A tryptophan flanked by tyrosines and valines marks a largely helical patch on this target, a DUF4411 family protein from Lactobacillaceae. The starting design, a 68-residue minibinder, laid its first and third helices against that patch. All structures and binding outcomes described here were computed, and none was measured.

Target sequence: MSGYLIDSNILIVSNRNYRQDYFPVVWDFFKNNQDVYISNYVYDELLKLNDDLCQWTKNNYKNRVLPLEDSVTEYTKVINYVVSSGKWKPAGYEQWSNDVDKADPWLIAYALKHGFTIVTDENNTGPNGGSTNNEPKIPFVASYFKVDTINFWELLNRKHFKAQ

Starting binder sequence: MRRRRIRRILRKIYQKQVLRSLKRVLRRIVKRKGIDEDDVEEFLDLEDDDDDIAESIEELEKFIKKLA

The predicted pose of the binder on its target:
Amino acid sequence: MSGYLIDSNILIVSNRNYRQDYFPVVWDFFKNNQDVYISNYVYDELLKLNDDLCQWTKNNYKNRVLPLEDSVTEYTKVINYVVSSGKWKPAGYEQWSNDVDKADPWLIAYALKHGFTIVTDENNTGPNGGSTNNEPKIPFVASYFKVDTINFWELLNRKHFKAQ
Amino acid sequence: MRRRRIRRILRKIYQKQVLRSLKRVLRRIVKRKGIDEDDVEEFLDLEDDDDDIAESIEELEKFIKKLA
Repeated sequence: MSGYLIDSNILIVSNRNYRQDYFPVVWDFFKNNQDVYISNYVYDELLKLNDDLCQWTKNNYKNRVLPLEDSVTEYTKVINYVVSSGKWKPAGYEQWSNDVDKADPWLIAYALKHGFTIVTDENNTGPNGGSTNNEPKIPFVASYFKVDTINFWELLNRKHFKAQ
Repeated sequence: MRRRRIRRILRKIYQKQVLRSLKRVLRRIVKRKGIDEDDVEEFLDLEDDDDDIAESIEELEKFIKKLA
């Protein structure tokens, strides 16, 4: 099984910018493309919001939730890389290694194990010769593991989305 | 200190951080599944002794996969 694994910000920003009442075509897109998934960590995060996105997610995405912990061996590799590469100082890498609710390393681990493409609007930025106190970025770390990342615009393009 | 010895020390430090991350993952899983932490205490108490830490990581990974 392969597909697209979206990070939490894709849905959060879409709910902010494309309110469900005014832009049903966007929400139909998420419902109807059955190879678009979220992680169980993202699902848990969205449920804490207790808003209309939380309700939409419960109603429409229960069957789209992937249990990331089967990729724990790959998760270990991701954590080891960010901790040991010298590209991030502790203030940076601990945002992944010490935060059990952080989905970002799990998205990469699951995608690495199962051949998924990550959908994130994070910029592909990272340390360039030195080390940084900034949090690791999904596209930068995923590139080291040869995991594909695309932004939301590119997902829409691949799925031939038209707002009509 | 020679460059090789520094790398060895750093690797052990990094492996301890990986082991701690995995223990946090286990605690999250048992909380979500309603499993008592006392029932998985042997895995939460795995030693981070320098000679055994890679074995501890592997053992914890296998257990987490069984729970998943």

Each candidate was made from the best design so far, called the baseline, and compared with it. Edits always refer to binder residues.

## Candidate 1: E61S/I64R

In the binder's third helix, Glu61 lay against target Val72 and hydrogen-bonded to Thr76, while Ile64 also rested on Val72. With serine and arginine in their places, the candidate ranked far worse. No reliable binding pose emerged. A charged arginine probably suited the nonpolar valine poorly, but the effects of the two edits could not be separated.

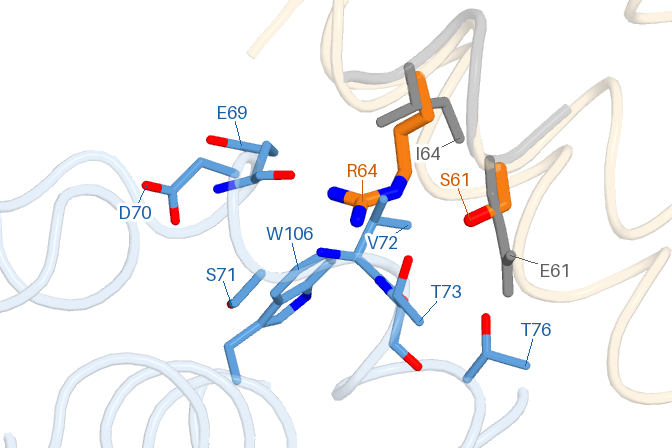
E61S/I64R laid onto the baseline pose near target Val72, Thr73 and Thr76, with old side chains gray, new ones orange and target residues blue. Only one of the repeated predictions is pictured each time, with dashes for its possible hydrogen bonds; the text counts only contacts that most of the models share.

## Candidate 2: Y14E

Tyr14, in the binder's first helix, covered target Val83 and Ser84. Glutamate here made a poorer predicted binder. It still reached the same residues, although farther along the helix binder Arg32 lost its salt bridge to target Glu69. A charged carboxylate was likely a poorer cover for valine than a broad aromatic ring.

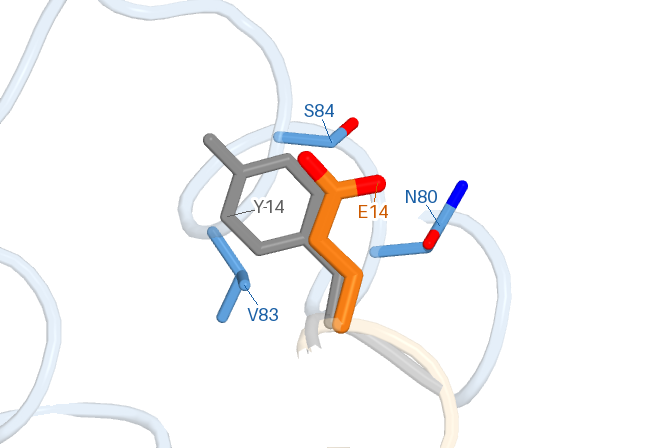
Y14E beside target Asn80, Val83 and Ser84.

## Candidate 3: I64Y

This edit changed only Ile64, the binder residue resting on target Val72. Tyrosine was predicted to be very harmful, leaving the complex without a dependable pose. Its long, rigid ring may not have fitted where the compact isoleucine did.

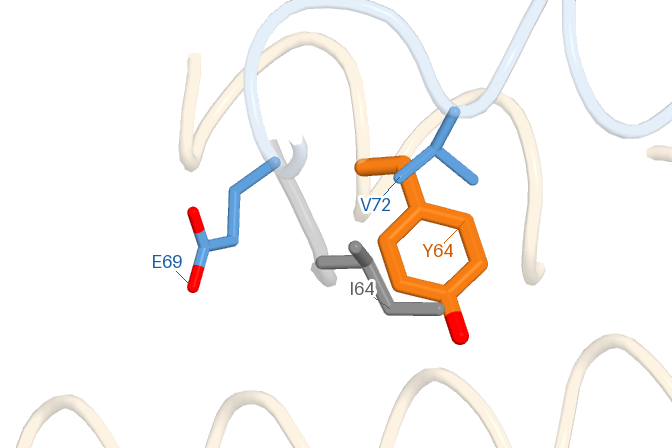
I64Y near target Glu69 and Val72.

## Candidate 4: E61V

Binder Glu61, with its packing on target Val72 and hydrogen bond to Thr76, became valine. The candidate ranked better and became the baseline. Val61 settled against target Thr73 instead, and binder Val18 lost touch with Thr76.

Giving up a hydrogen bond need not be costly, because a carboxylate must shed water to make one at an interface. A small nonpolar group against the threonine may have been the better bargain. All later candidates were built on E61V.

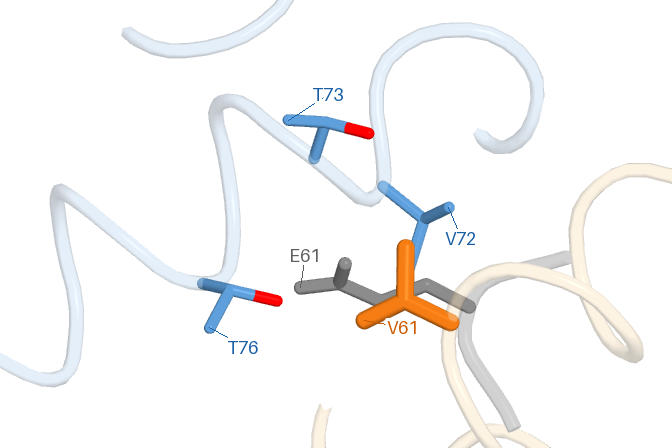
E61V with target Val72, Thr73 and Thr76.

## Candidate 5: R28G/A68Y

In the baseline, binder Arg28 lay along target Tyr41 and Val100 and formed salt bridges with Glu69 and Asp101. Ala68, at the binder's tail, touched Glu69. Editing them to glycine and tyrosine gave a much poorer predicted binder with no trustworthy pose. Glycine removes both packing and charge and tends to loosen a helix, while tyrosine adds bulk, so either could have been responsible.

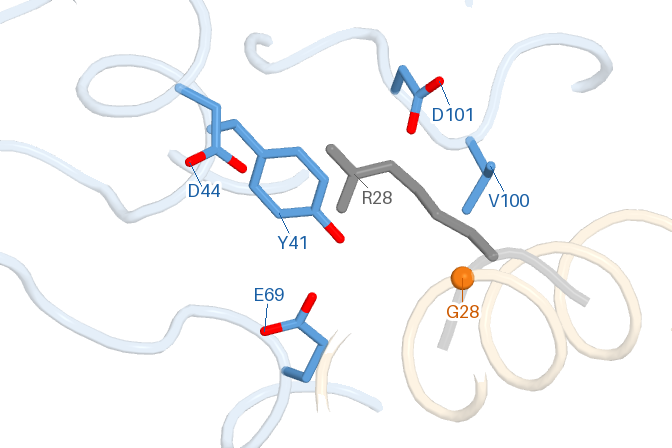
R28G among target Tyr41, Asp44, Glu69, Val100 and Asp101.

## Candidate 6: R24K

Arg24 of the first helix hydrogen-bonded to target Asn98 and leaned on both Asn98 and Val100. Lysine was predicted to be harmless, though no improvement, and was not adopted. It stayed against Val100 and hydrogen-bonded to the Asn98 backbone. A flexible chain with a polar tip seemed sufficient here.

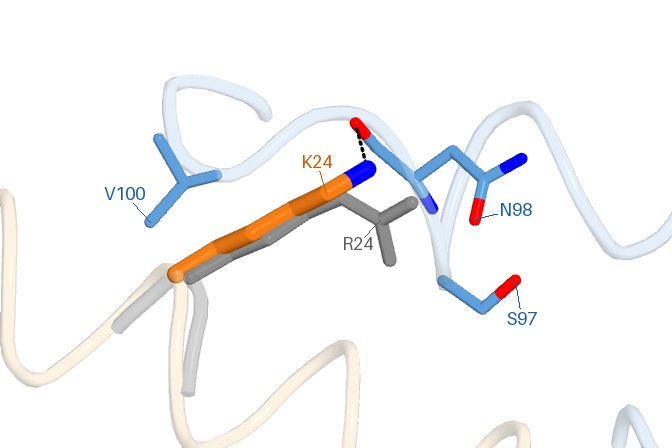
R24K beside target Ser97, Asn98 and Val100.

## Candidate 7: L22M

Leu22, midway along the binder's first helix, sat against target Tyr75. With methionine, the design ranked about the same, so leucine stayed. Met22 touched Tyr75 and Thr76, and binder Val25 gained contact with target Val100. However, binder Gln17 stopped packing on Tyr93, and hydrogen bonds from binder Ser21 to Tyr75 and Arg24 to Asn98 disappeared. The gains and losses may have cancelled.

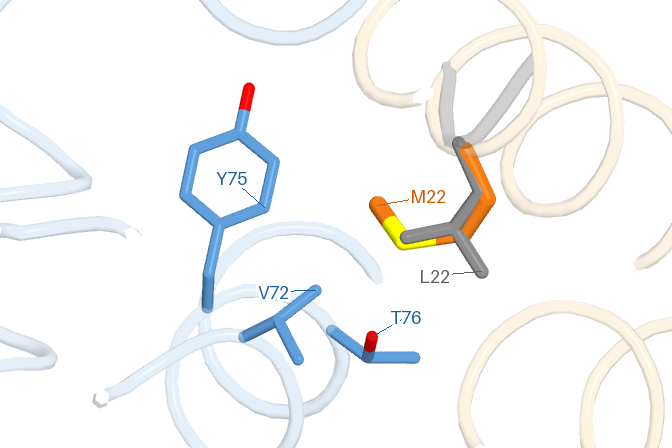
L22M with target Val72, Tyr75 and Thr76.

## Candidate 8: V25F/I29K

Binder Val25 nestled against target Tyr75 and Trp106, and Ile29, one helical turn later, lay on Glu69. Phenylalanine and lysine at these positions were predicted to bind far worse. No convincing pose was found. Lysine near a glutamate looks attractive on paper, but it removed a branched nonpolar side chain, and phenylalanine may have crowded the target's rings. Neither edit was tested alone.

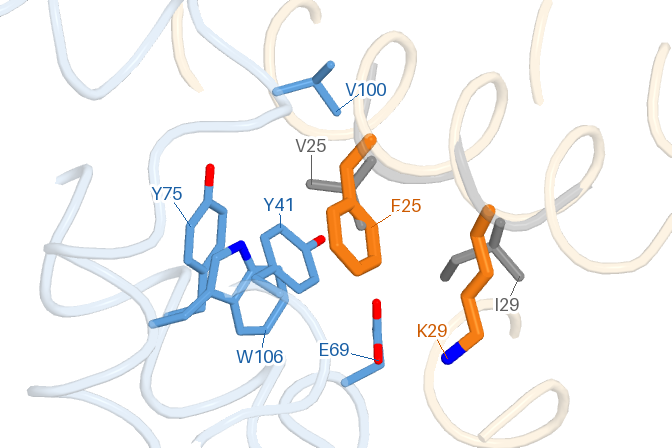
V25F/I29K laid onto the baseline pose near target Tyr41, Glu69, Tyr75, Val100 and Trp106.

## Candidate 9: R8K

Arg8, early in the binder's first helix, had no lasting contact with the target. Lysine left the ranking essentially unchanged and was not kept. It too stayed clear of the target, so an exchange preserving the charge probably had little to affect.

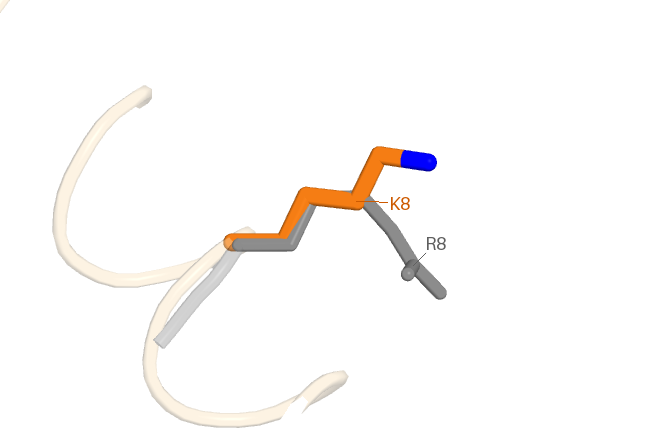
R8K, with no target residue close enough to be drawn.

## Candidate 10: I64Y

Tyrosine again replaced binder Ile64 against target Val72, this time with Val61 one turn away. The candidate ranked far worse and had no reliable pose. The same result on both backgrounds suggested that tyrosine itself fitted badly, whether glutamate or valine occupied position 61.

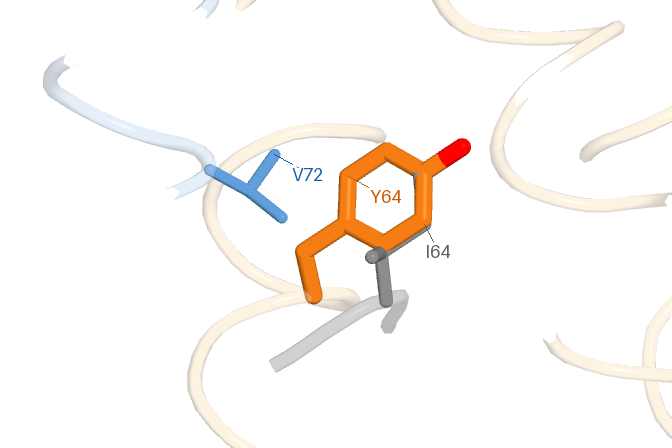
I64Y next to target Val72.

## Candidate 11: R24Y/V61L

Binder Arg24, which engaged target Asn98 and Val100, became tyrosine, and Val61, which touched Thr73, became leucine. Together they were predicted to be strongly harmful. The binder's placement became uncertain. A rigid ring at 24 or a longer side chain at 61 might have disturbed the fit, but the pair did not reveal which.

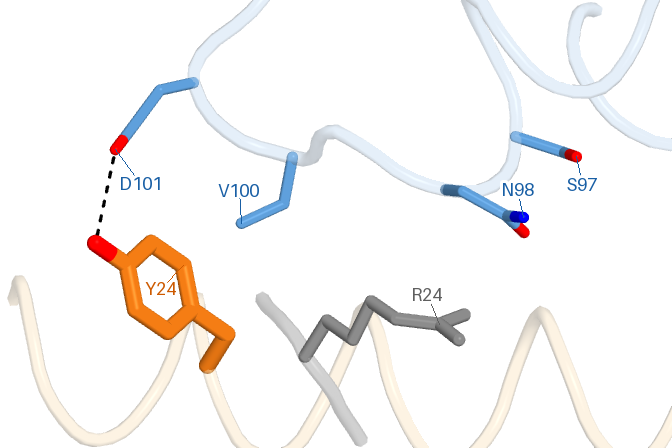
R24Y near target Ser97, Asn98, Val100 and Asp101.

## Candidate 12: V25I/R28V

Isoleucine replaced binder Val25 against target Tyr75 and Trp106. Valine replaced Arg28, which packed on Tyr41 and Val100 and paired with Glu69 and Asp101. This was a far poorer predicted binder, lacking a credible pose. As in candidate 5, position 28 had lost its length and positive charge, a plausible cause. Yet, as in candidate 8, position 25 had also grown, so the blame remained unassigned.

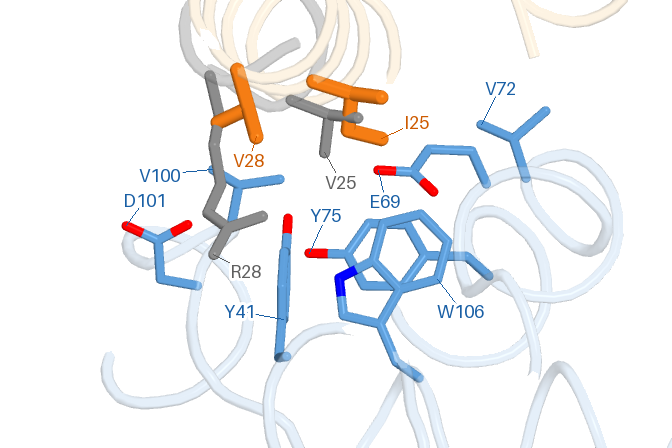
V25I/R28V with target Tyr41, Glu69, Tyr75, Val100, Asp101 and Trp106.

## Candidate 13: R24Q/R28K

These edits replaced the binder arginines flanking target Val100: Arg24, which also bonded to Asn98, and Arg28, which also reached Tyr41, Glu69 and Asp101. Predicted binding hardly moved, and the baseline stood. Gln24 kept only the Val100 contact. Lys28 retained the packing on Tyr41 and Val100 and the salt bridge to Asp101, but not that to Glu69. The bonds to Asn98 and Glu69 from these positions thus appeared dispensable.

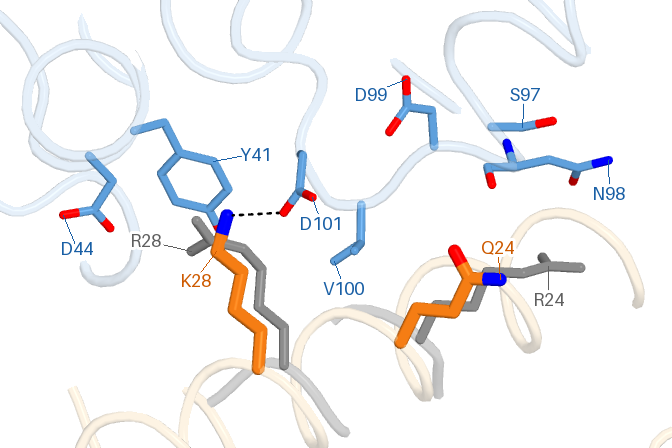
R24Q/R28K near target Tyr41, Asp44, Asn98, Val100 and Asp101.

## Candidate 14: R32I

Near the end of the first helix, binder Arg32 touched target Asn40 and formed salt bridges with Asp44 and Glu69. Isoleucine ranked level with the baseline and was not carried forward. It made no steady target contact, and binder Gln17 slipped off target Tyr93. Salt bridges at an interface's edge compete with water, which may explain why these counted for so little.

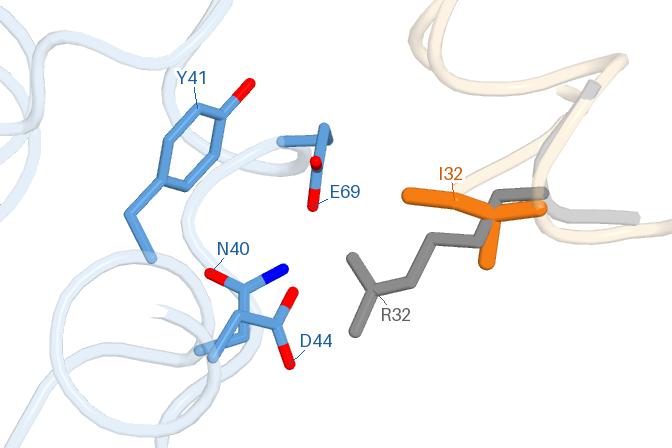
R32I with target Asn40, Tyr41, Asp44 and Glu69.

## Candidate 15: I29T

Binder Ile29, lying along target Glu69, became the smaller, more polar threonine. The design was predicted to bind worse. Thr29 only grazed Glu69. Binder Val25 picked up target Val100, but Leu22 lost Tyr75 and Gln17 lost Tyr93. Isoleucine's nonpolar bulk may have helped seat the whole helix, even though its immediate partner was charged.

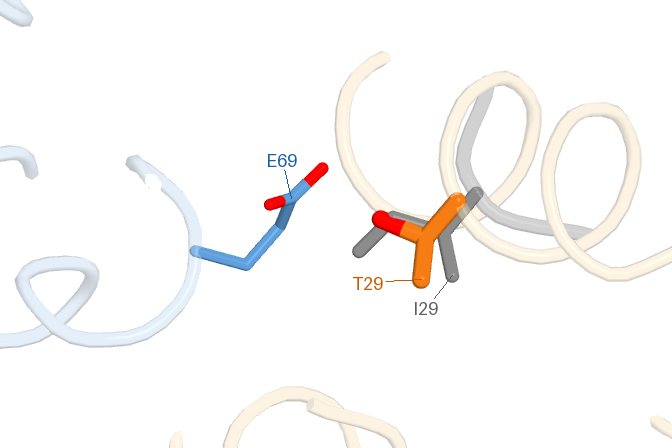
I29T beside target Glu69.

## Candidate 16: R28K/D39S

Lysine replaced binder Arg28, the partner of target Tyr41, Glu69, Val100 and Asp101. Serine replaced Asp39, a second-helix residue with no steady target contact. The result was a better predicted binder and became the baseline, carrying E61V/R28K/D39S.

Lys28 packed on Tyr41 and Val100, kept the Asp101 salt bridge and added a hydrogen bond to the Val100 backbone. The Glu69 bridge was gone, as was binder Gln17's packing on Tyr93, and Ser39 stayed away from the target. The new hydrogen bond may have helped, as may removing a negative charge from a binder facing acidic residues. Neither edit was isolated, and R28K had brought no gain alongside R24Q.

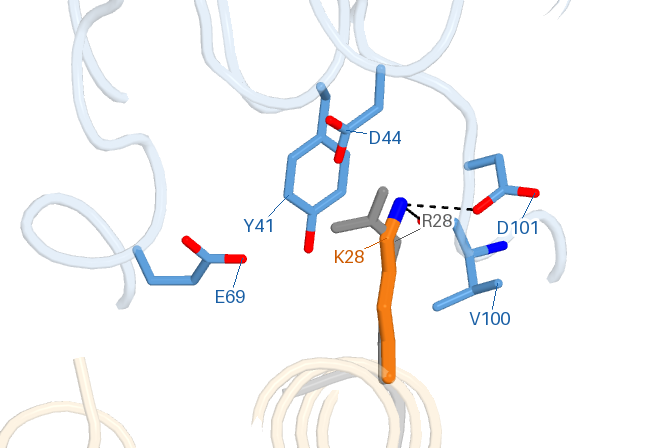
R28K among target Tyr41, Asp44, Glu69, Val100 and Asp101.

## Candidate 17: L22F

Phenylalanine replaced binder Leu22 against target Tyr75. This candidate ranked much worse. Phe22 touched Tyr75 and Val100, but the pose shifted. Binder Tyr14 left Val83 and Ser84 for Asn98, Gln17 lost Val83, and Val18 met Asn98 and Val100. Since flexible methionine had been tolerated, the rigid ring probably could not fit without displacing the helix.

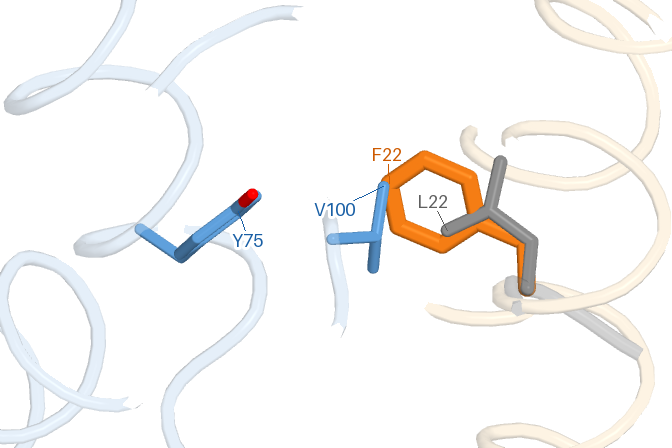
L22F near target Tyr75 and Val100, with the old binder laid onto the new pose.

## Candidate 18: K62E

Lys62, in the binder's third helix, made no persistent target contact. Reversing its charge with glutamate was predicted to be neutral, and the edit was not retained. Glu62 likewise stayed off the target, which probably explains the indifference.

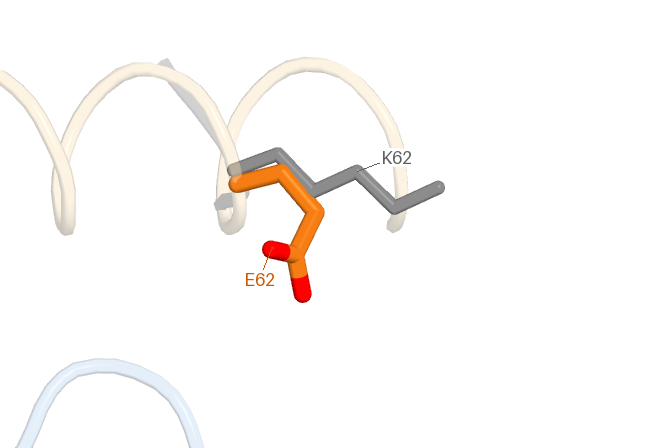
K62E, with no target residue near enough to be drawn.

## What the predictions favor

The best design overall was candidate 16, carrying E61V/R28K/D39S. It ranked better than the starting design, and its interface was predicted with confidence.

Final binder sequence: MRRRRIRRILRKIYQKQVLRSLKRVLRKIVKRKGIDEDSVEEFLDLEDDDDDIAESIEELVKFIKKLA

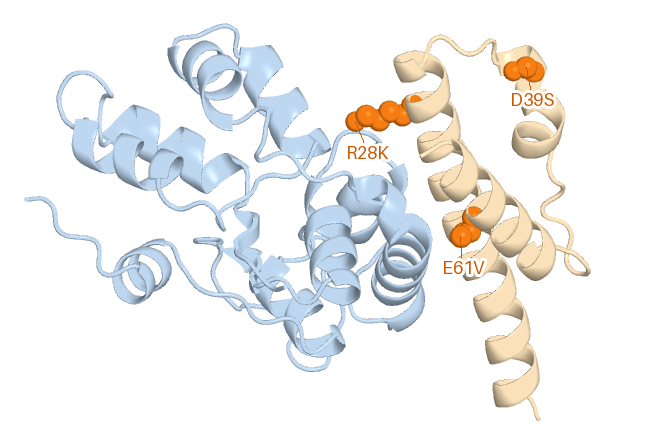
The final complex, with the target pale blue, the binder pale orange and the side chains that differ from the start as orange spheres.

The predictions favored a closely fitted, largely nonpolar center. Binder Leu22 met target Tyr75, Val25 met Tyr75 and Trp106, and Ile29 lay along Glu69. From the third helix, Val61 met Thr73 and Ile64 met Val72. Aliphatic side chains suited these positions, with valine preferred to glutamate at 61 and methionine acceptable at 22.

Toward one end, binder Tyr14 was preferred to glutamate over target Val83 and Ser84. Toward the other, the better-ranked designs had a long, positive side chain at 28, packing on Tyr41 and Val100 and pairing with Asp101. Position 24 accepted flexible polar residues, and the salt bridges from 32 appeared optional. Binder Ser21 and Lys65 hydrogen-bonded to target Tyr75 and Thr73, respectively, but were never tested.

The clearest things to avoid, by these predictions, were phenylalanine at 22, tyrosine at 64, glutamate at 14 and threonine at 29. Enlarging Val25 or removing the long, positive side chain at 28 also looked risky, although that evidence came only from paired edits.